The target was Ycf3, a photosystem I assembly protein from Microcystis aeruginosa, possibly represented here by a single domain. Its site was a largely helical surface with adjoining loops, and the binder was a nanobody.

Target sequence: MAYLNRGVLYYHQQQEPDLALSDYNQAININPREAQAYANRGVLYYYRQEREKAIRDLRQAAELFRQQGDAFYEEIMKVLRELGAV

Starting nanobody: QVQLQESGGGLVQAGGSLRLSCAASGQTSSIRKVGWFRQAPGKEREFVALIIFRLGQTYYADSVQGRFTISRDNAETTVYLQMNSLKPEDTAVYYCAAGGSIIMPLPDESAYWGQGTQVTVSS

Modelled complex:
């Protein structure tokens, strides 16, 4: 799965942000339970000043990390608190 | 507490390359992102590059896009800035800063700063 190349995709994200968004969308389409992809897309939306889309994705990431027992859940919840979305 | 130490600065000819390092020590588990900033004489400090830990996302100022690369050694809390195709206008003191939040601005009041390393690009 293309998820193993996320470091390379992150460099392209800064130079071609629509391609980075498209890669995250494809990752989610292939695996709708890929919590990391929602977290990455949510933070990208935030830095692009798309707050509502950011919060929607970060909430989805938090729920998936919670269900999967991933400690990153706590950090996503911290982000949601910082955004006033919890 | 977190301490940051920059290294790798120096004098280089235009078109050349340098690699800066930002080594973190102390309570480094609280670090969520590291940014590079620079300040030329008589100018305000300006953003250069940012890496968000765990997510691996990177962001760059327009003036360095495509020439500079920020990266991280995941085994250690060391962040690098690879600077290629250097220009005289890249001359500045370069600082790294660490923040404990993925989304809060860097720098903020709680940011940790290094002491800075001089980069001088001659024509």
């Amino acid at each position: 799965m293309a998820y193993l190349n996320r470091g390379v995709l992150y460099y392209h994200q800064q130079q071609e942000p629509d391609l980075a968004l498209s890669d995250y969308n494809q990752a989610i389409n292939i695996n709708p339970r890929e919590a990391q992809a929602y977290a990455n897309r949510g933070v990208l939306y935030y830095y692009r000043q798309e707050r509502e889309k950011a919060i929607r994705d970060l909430r989805q990431a938090a729920e998936l990390f919670r269900q999967q027992g991933d400690a990153f859940y706590e950090e996503i919840m911290k982000v949601l608190r910082e955004l006033g979305a919890v | 507490q977190v301490q940051l130490q920059e290294s790798g600065g120096g004098l280089v000819q235009a078109g050349g390359s340098l690699r800066l390092s930002c080594a973190a020590s102390g309570q480094t588990s609280s670090i969520r992102k590291v940014g590079w900033f620079r300040q030329a004489p008589g100018k305000e400090r300006e953003f250069v590059a940012l890496i968000i830990f765990r997510l691996g996302q990177t962001y760059y100022a327009d003036s360095v896009q495509g020439r500079f690369t920020i990266s991280r050694d995941n085994a250690e809390t060391t962040v690098y800035l690879q600077m290629n195709s250097l220009k005289p206008e890249d001359t500045a003191v370069y600082y790294c800063a660490a923040g404990g939040s993925i989304i809060m601005p860097l720098p903020d009041e709680s940011a940790y700063w290094g002491q800075g390393t001089q980069v001088t690009v001659s024509s």

Numbering ran sequentially along each chain, not by an antibody scheme. The site offered hydrophobic side chains, including Val43, Tyr47, Phe72 and Val79, alongside the acidic Asp70, Glu75 and Glu82. All structures and binding outcomes below came from a prediction model, not from measurement.

Step 1 made the replacements p.Lys33Arg in CDR1 and p.Leu55Ile in CDR2. Lys33 had hydrogen-bonded to target Tyr47, while Leu55 had rested against target Asn40, Val43 and Phe72, its backbone bonded to Asn40. Per the model, the pair probably lowered affinity sharply. No reliable pose emerged, so contacts could not explain the loss.

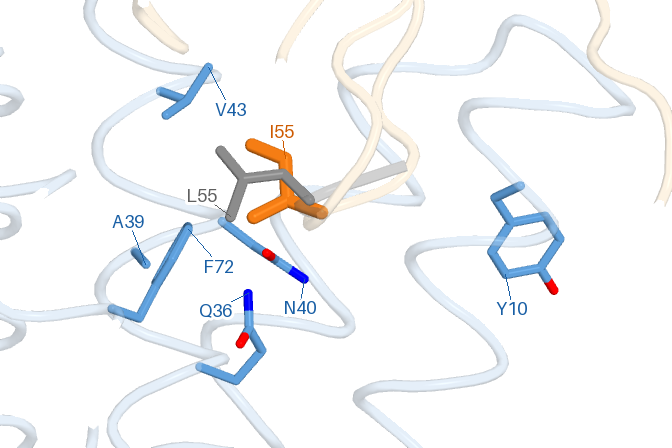
Binder p.Leu55Ile near target Asn40, Val43 and Phe72, with the old side chain gray, the new one orange and target residues blue. The close-ups each come from a single predicted structure, whose polar contacts are dashed; the text follows the consensus of the predictions, so the two can differ.

Step 2 combined p.Arg54Gln, p.Leu55Ile and p.Ile103Leu. Next to Leu55, Arg54 had formed a salt bridge with target Asp70, hydrogen-bonded to Gln36 and leaned on Phe72. In CDR3, Ile103 had touched target Tyr46, Val79, Glu82 and Leu83. With the starting design as the baseline, predicted affinity fell steeply. The model could not place the binder with confidence. Losing the charge that paired with target Asp70 may have contributed.

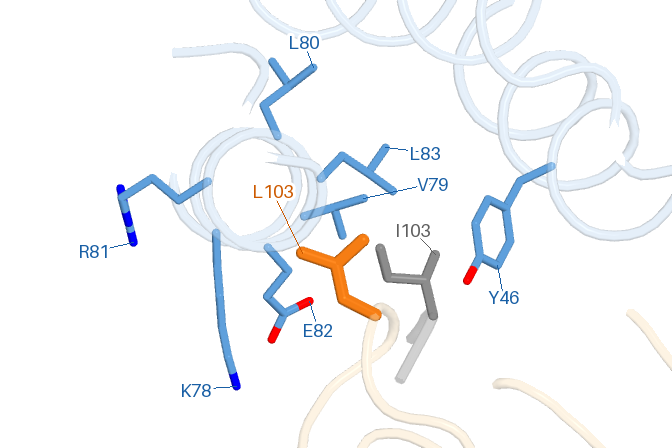
Binder p.Ile103Leu, overlaid on the earlier pose, near target Tyr46, Val79, Glu82 and Leu83.

Step 3 tried p.Ile52Val, p.Arg54Leu and p.Tyr59Leu in CDR2. Ile52 and Tyr59 had both lain against target Tyr47, and Arg54 had paired with target Asp70. Checked in silico, the set looked like a major downgrade. It gave no dependable pose, perhaps because it trimmed the packing and removed a charge together.

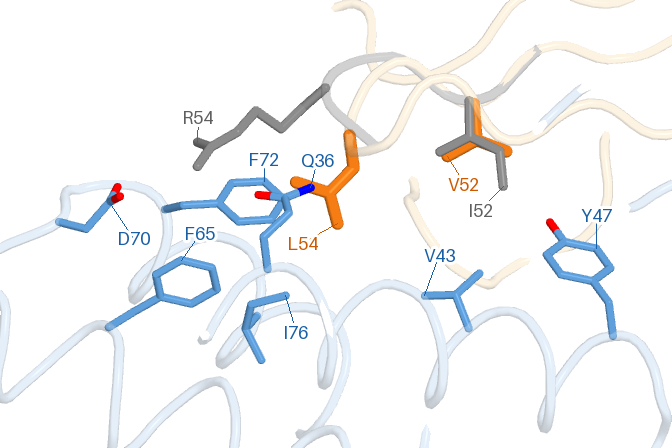
Binder p.Arg54Leu and p.Ile52Val, overlaid on the earlier pose, near target Tyr47, Asp70 and Phe72.

Step 4 introduced p.Leu55His and p.Tyr59His, where the old side chains had covered target Asn40, Val43, Phe72 and Tyr47. As far as predicted binding went, the pair was strongly detrimental. The placement was uncertain, and polar histidine plausibly suited this mostly hydrophobic surface poorly.

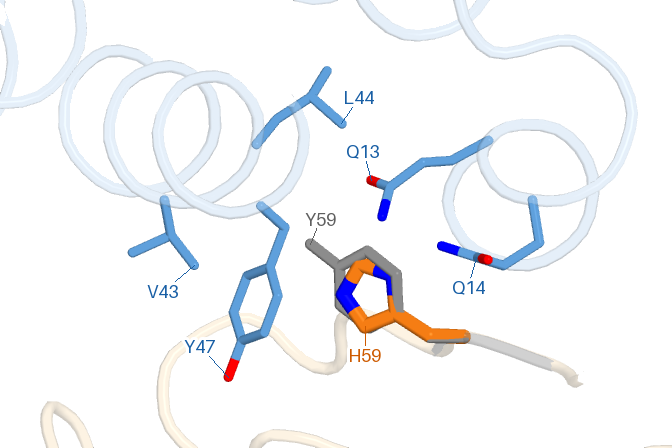
Binder p.Tyr59His, overlaid on the earlier pose, near target Val43, Leu44 and Tyr47.

Step 5 paired p.Ile52Thr with p.Gly56Phe. Ile52 had touched target Tyr47, whereas Gly56 had no lasting contact. With both installed, the nanobody was predicted to be a far inferior binder. No convincing complex formed. Added polarity near the target ring or added bulk in the loop could have been responsible, and the starting design remained the current lead.

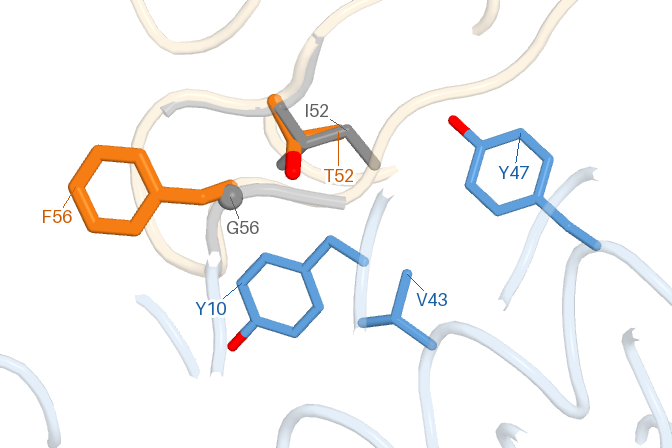
Binder p.Ile52Thr and p.Gly56Phe, overlaid on the earlier pose, near target Tyr10, Val43 and Tyr47.

Step 6 made p.Gly56Asn and p.Met104Leu. Gly56 had lacked a steady partner, and Met104 in CDR3 had rested on target Glu82. Per the model, the pair probably boosted affinity. Leu104 still met target Glu82, Asn56 found no steady partner, and binder Lys33 lost its hydrogen bond to target Tyr47. These contacts did not explain the gain. Both replacements were carried into the current lead.

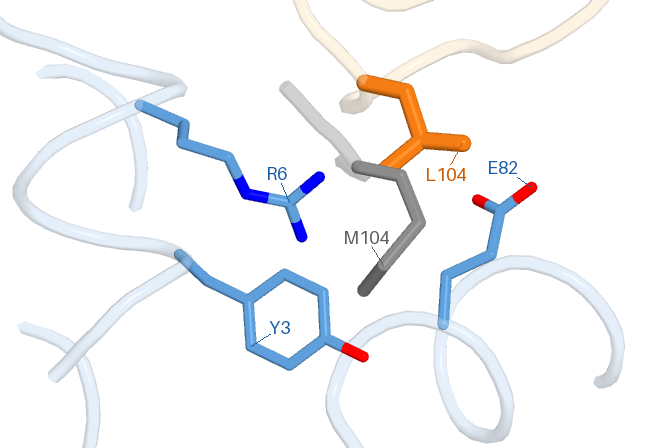
Binder p.Met104Leu near target Tyr3, Arg6 and Glu82.

Step 7 combined p.Arg32Lys, p.Ile103Leu and p.Pro105Phe. Arg32 had formed a salt bridge with target Glu75, Ile103 had sat against target Tyr46, Val79, Glu82 and Leu83, and Pro105 had touched target Gly7. With the current lead as the baseline, the set greatly lowered computed affinity. The binder shifted, and Lys32 touched target Glu75 without the bridge. Leu103 traded target Glu82 for Val43, Phe105 had no stable contact, and binder Ile52, Gln65 and Ile102 lost packing. The disturbance appeared to spread beyond the edited positions.

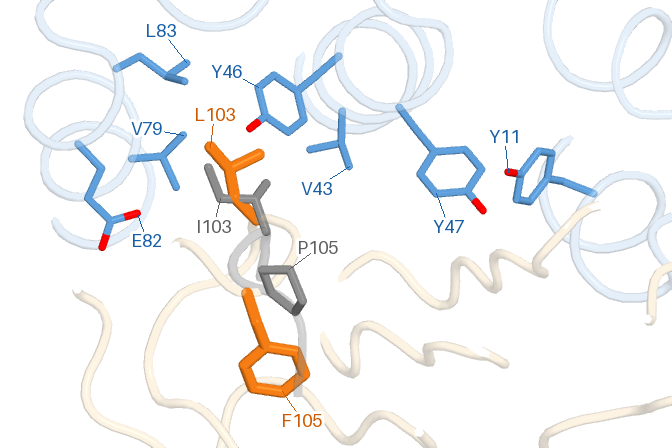
Binder p.Ile103Leu and p.Pro105Phe near target Val43, Tyr46, Val79 and Leu83.

Step 8 applied only p.Ile103Leu and p.Pro105Phe, again changing the residues that had met the target's Val79 patch and Gly7. In silico, this looked like a severe downgrade. The pose moved, Leu103 kept only target Val79, and Phe105 held nothing steadily. Binder Ile102 also lost its backbone hydrogen bond to target Tyr47, suggesting that CDR3 no longer sat as well.

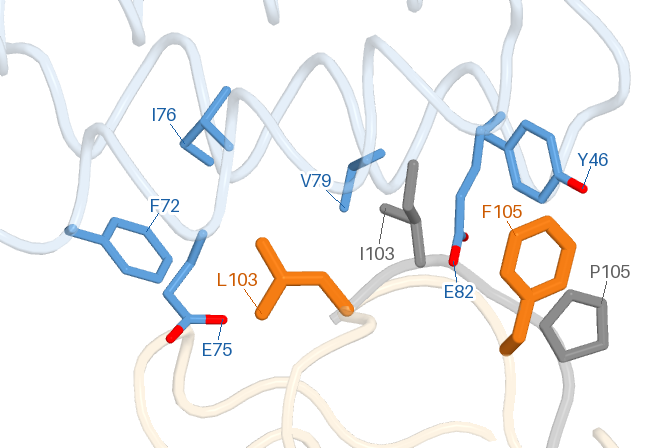
Binder p.Ile103Leu and p.Pro105Phe, with the old binder overlaid on the new pose, near target Tyr46, Phe72 and Val79.

Step 9 took p.Arg32Lys with p.Ile103Leu, at the bridge to target Glu75 and the same hydrophobic patch. For modelled binding, the pair was highly detrimental. In a shifted pose, Lys32 lacked the bridge, while Leu103 gained target Val43 and Tyr47 but left Glu82. Leu103 was common to steps 7 through 9, hinting that isoleucine's branching near the backbone mattered.

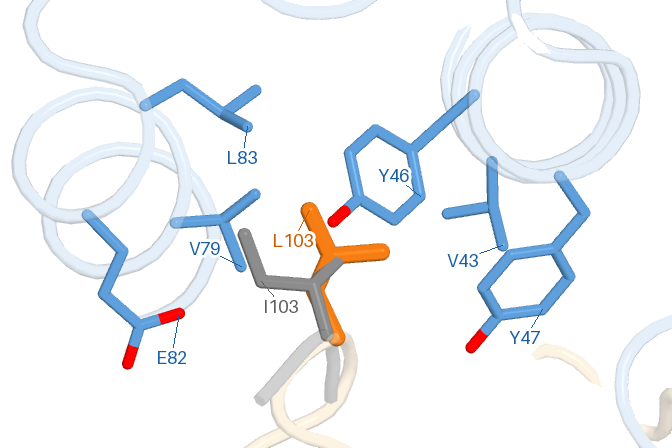
Binder p.Ile103Leu near target Val43, Tyr46, Tyr47 and Val79.

Step 10 made p.Arg32Lys, p.Lys33Leu and p.Gln57Leu. Arg32 had paired with target Glu75, Lys33 had only grazed target Tyr47, and Gln57 had hydrogen-bonded to target Tyr24 and the Asn40 backbone. With these installed, the nanobody was predicted to be a superior binder.

Lys32 kept the salt bridge, Leu33 remained marginal, and Leu57 settled against target Asn40, Val43 and Leu44. As the pose shifted, binder Thr58, Tyr59 and Gln65 gained hydrogen bonds to the target backbone at Gln13, Tyr47 and Gln15, respectively. The new packing and bonds may have outweighed losses such as binder Ile52's packing with target Tyr47, although no replacement could be credited alone. All three entered the current lead.

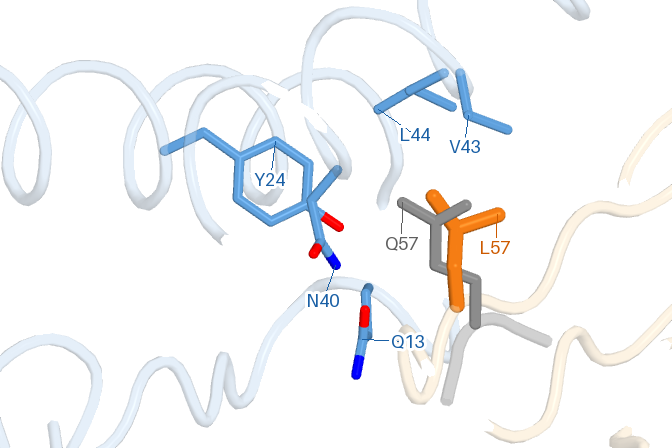
Binder p.Gln57Leu near target Tyr24, Asn40, Val43 and Leu44.

Step 11 tried p.Ile103Leu, p.Pro105Phe and p.Glu109Asp. Ile103 now lay against target Tyr46 and Val79, and the other two had no steady partners. Per the model, the set probably lowered affinity. Leu103 additionally reached target Val43 and Tyr47, while Phe105 and Asp109 stayed unengaged. Binder Thr58 lost its bond to target Gln13, but other bonds appeared, leaving the cause unclear.

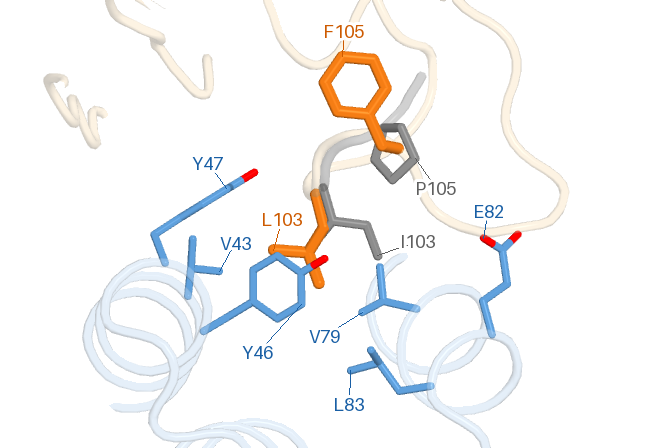
Binder p.Ile103Leu and p.Pro105Phe near target Val43, Tyr46, Tyr47 and Val79.

Step 12 combined the reversions p.Leu33Lys and p.Asn56Gly with p.Ile102Leu. Leu33 had brushed target Tyr47, and the Asn56 backbone had by now bonded to target Gln13. Ile102 had touched target Phe72 and Val79, with a backbone bond to Tyr47. Against the current lead, predicted affinity dropped sharply. Leu102 kept those contacts, but Lys33 had no steady partner and Gly56 only skimmed target Gln36. The shifted binder also lost Thr58's bond to target Gln13, so release of that target loop was one possible cause.

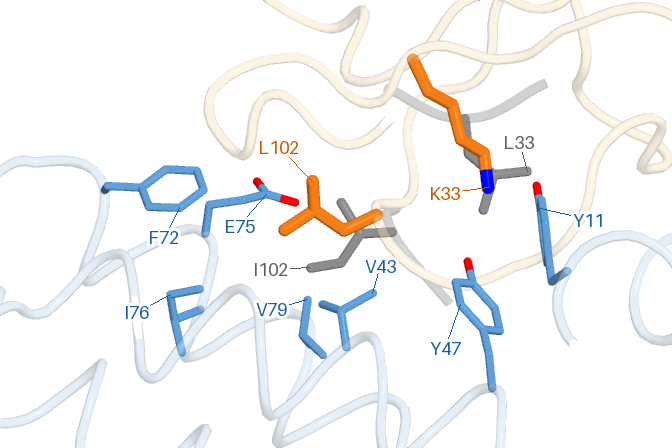
Binder p.Ile102Leu and p.Leu33Lys near target Tyr47, Phe72 and Val79.

Step 13 introduced p.Ile52Val, p.Leu55Pro and p.Tyr59Leu. Ile52 had lightly touched target Val43 and Tyr47, Leu55 had retained its original contacts, and Tyr59 had engaged target Leu44 and Tyr47. Checked computationally, the set looked like a large downgrade. No trustworthy pose remained. Proline may have distorted CDR2, and leucine could not supply tyrosine's ring or hydroxyl.

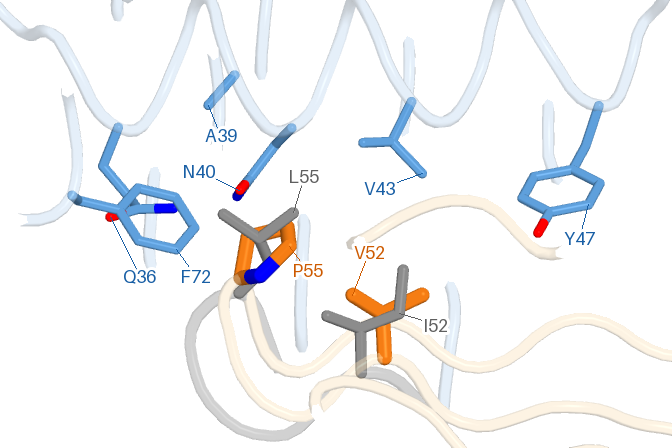
Binder p.Leu55Pro and p.Ile52Val near target Asn40, Val43, Tyr47 and Phe72.

Step 14 applied p.Ile103Leu and p.Pro105Phe to the current lead, where Ile103 had met target Tyr46 and Val79 and Pro105 had been unengaged. As far as predicted binding went, the pair was very detrimental. Leu103 again added target Val43 and Tyr47, and Phe105 grazed target Tyr46. The milder loss in step 11 suggested that binder Asp109 had softened the damage, though the contacts did not show how.

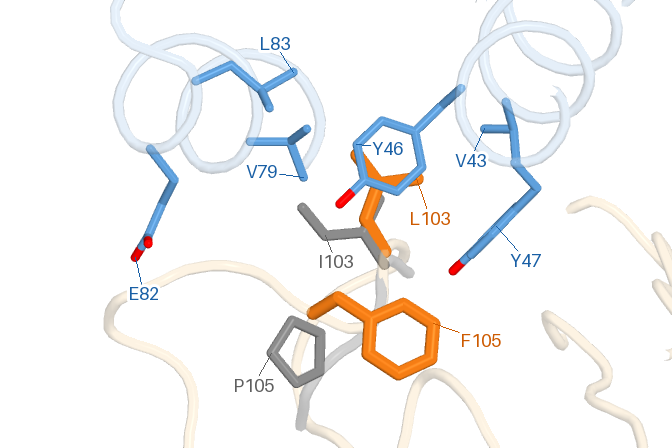
Binder p.Ile103Leu and p.Pro105Phe near target Tyr46, Tyr47, Val79 and Glu82.

Step 15 made p.Leu33Trp, p.Leu50Ile and p.Gly100Asn. Leu50 had pressed against target Tyr47, which Leu33 only brushed, and Gly100 had skimmed target Glu75 and Lys78. With these installed, the nanobody was expected to be a much inferior binder. Ile50 kept target Tyr47, but neither Trp33 nor Asn100 engaged steadily. Binder Lys32 lost packing with target Glu75, and binder Thr58 and Leu104 lost hydrogen bonds. Added bulk may have displaced the loops.

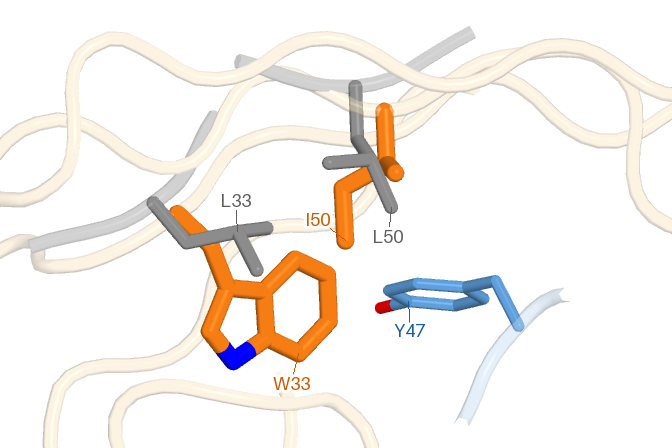
Binder p.Leu50Ile and p.Leu33Trp near target Tyr47.

Step 16 combined p.Leu50Ile, p.Thr58Ser and p.Gly100Pro. Leu50 had met target Tyr47, Thr58 had hydrogen-bonded to target Gln13 and Gln14, and Gly100 had grazed target Glu75 and Lys78. Per the model, the set probably lowered affinity greatly. Ile50 retained its contact, Ser58 touched target Gln14 without the hydrogen bonds, and Pro100 scarcely reached target Glu75. Binder Ile102 left target Phe72. Lost bonding or a constrained CDR3 could have accounted for the drop.

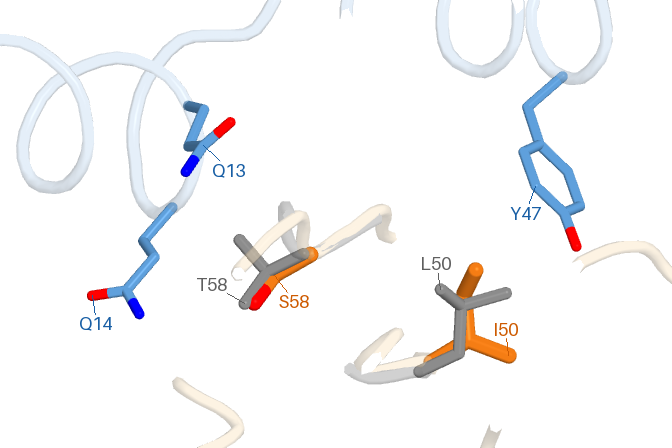
Binder p.Thr58Ser and p.Leu50Ile near target Gln13, Gln14 and Tyr47.

The best design overall came from step 10 and carried p.Arg32Lys, p.Lys33Leu, p.Gly56Asn, p.Gln57Leu and p.Met104Leu. It was predicted to bind far better than the start, with a confidently modelled interface.

Final nanobody: QVQLQESGGGLVQAGGSLRLSCAASGQTSSIKLVGWFRQAPGKEREFVALIIFRLNLTYYADSVQGRFTISRDNAETTVYLQMNSLKPEDTAVYYCAAGGSIILPLPDESAYWGQGTQVTVSS

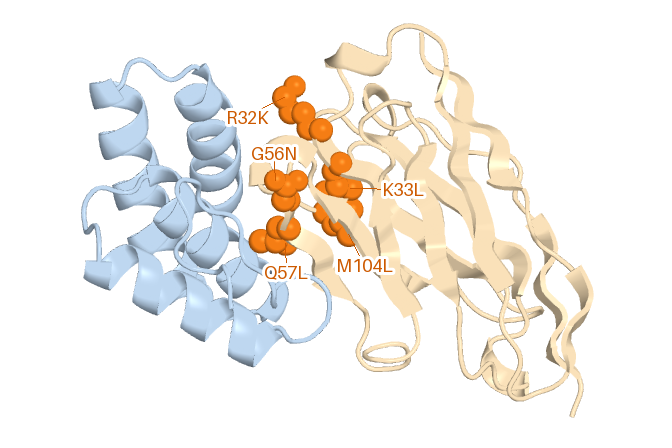
The whole final complex, with the target pale blue, the binder pale orange and side chains that differ from the start as orange spheres.

The predictions favored a hydrophobic center built from CDR2 and CDR3. Binder Leu55 and Leu57 covered the area around target Val43, Leu50 and aromatic Tyr59 met target Tyr47, and Ile102 and Ile103 spanned target Tyr46, Phe72 and Val79. Binder Leu104 finished against target Tyr47, with backbone bonds to it and Tyr46. At the edges, the favored design had positive side chains, with Arg54 facing target Asp70 and Lys32 facing target Glu75, a role arginine had also filled. Binder Asn56, Thr58 and Gln65 hydrogen-bonded to the target loop from Gln13 to Gln15.

The predictions disfavored every combination that replaced binder Ile52, Arg54, Leu55 or Tyr59, enlarged Gly100, or swapped leucine and isoleucine at positions 50, 102 or 103. None of these was tested alone, so individual blame stayed uncertain. Taken together, they favored keeping the shape of the central side chains as well as their hydrophobicity, along with the salt bridges and hydrogen bonds around them.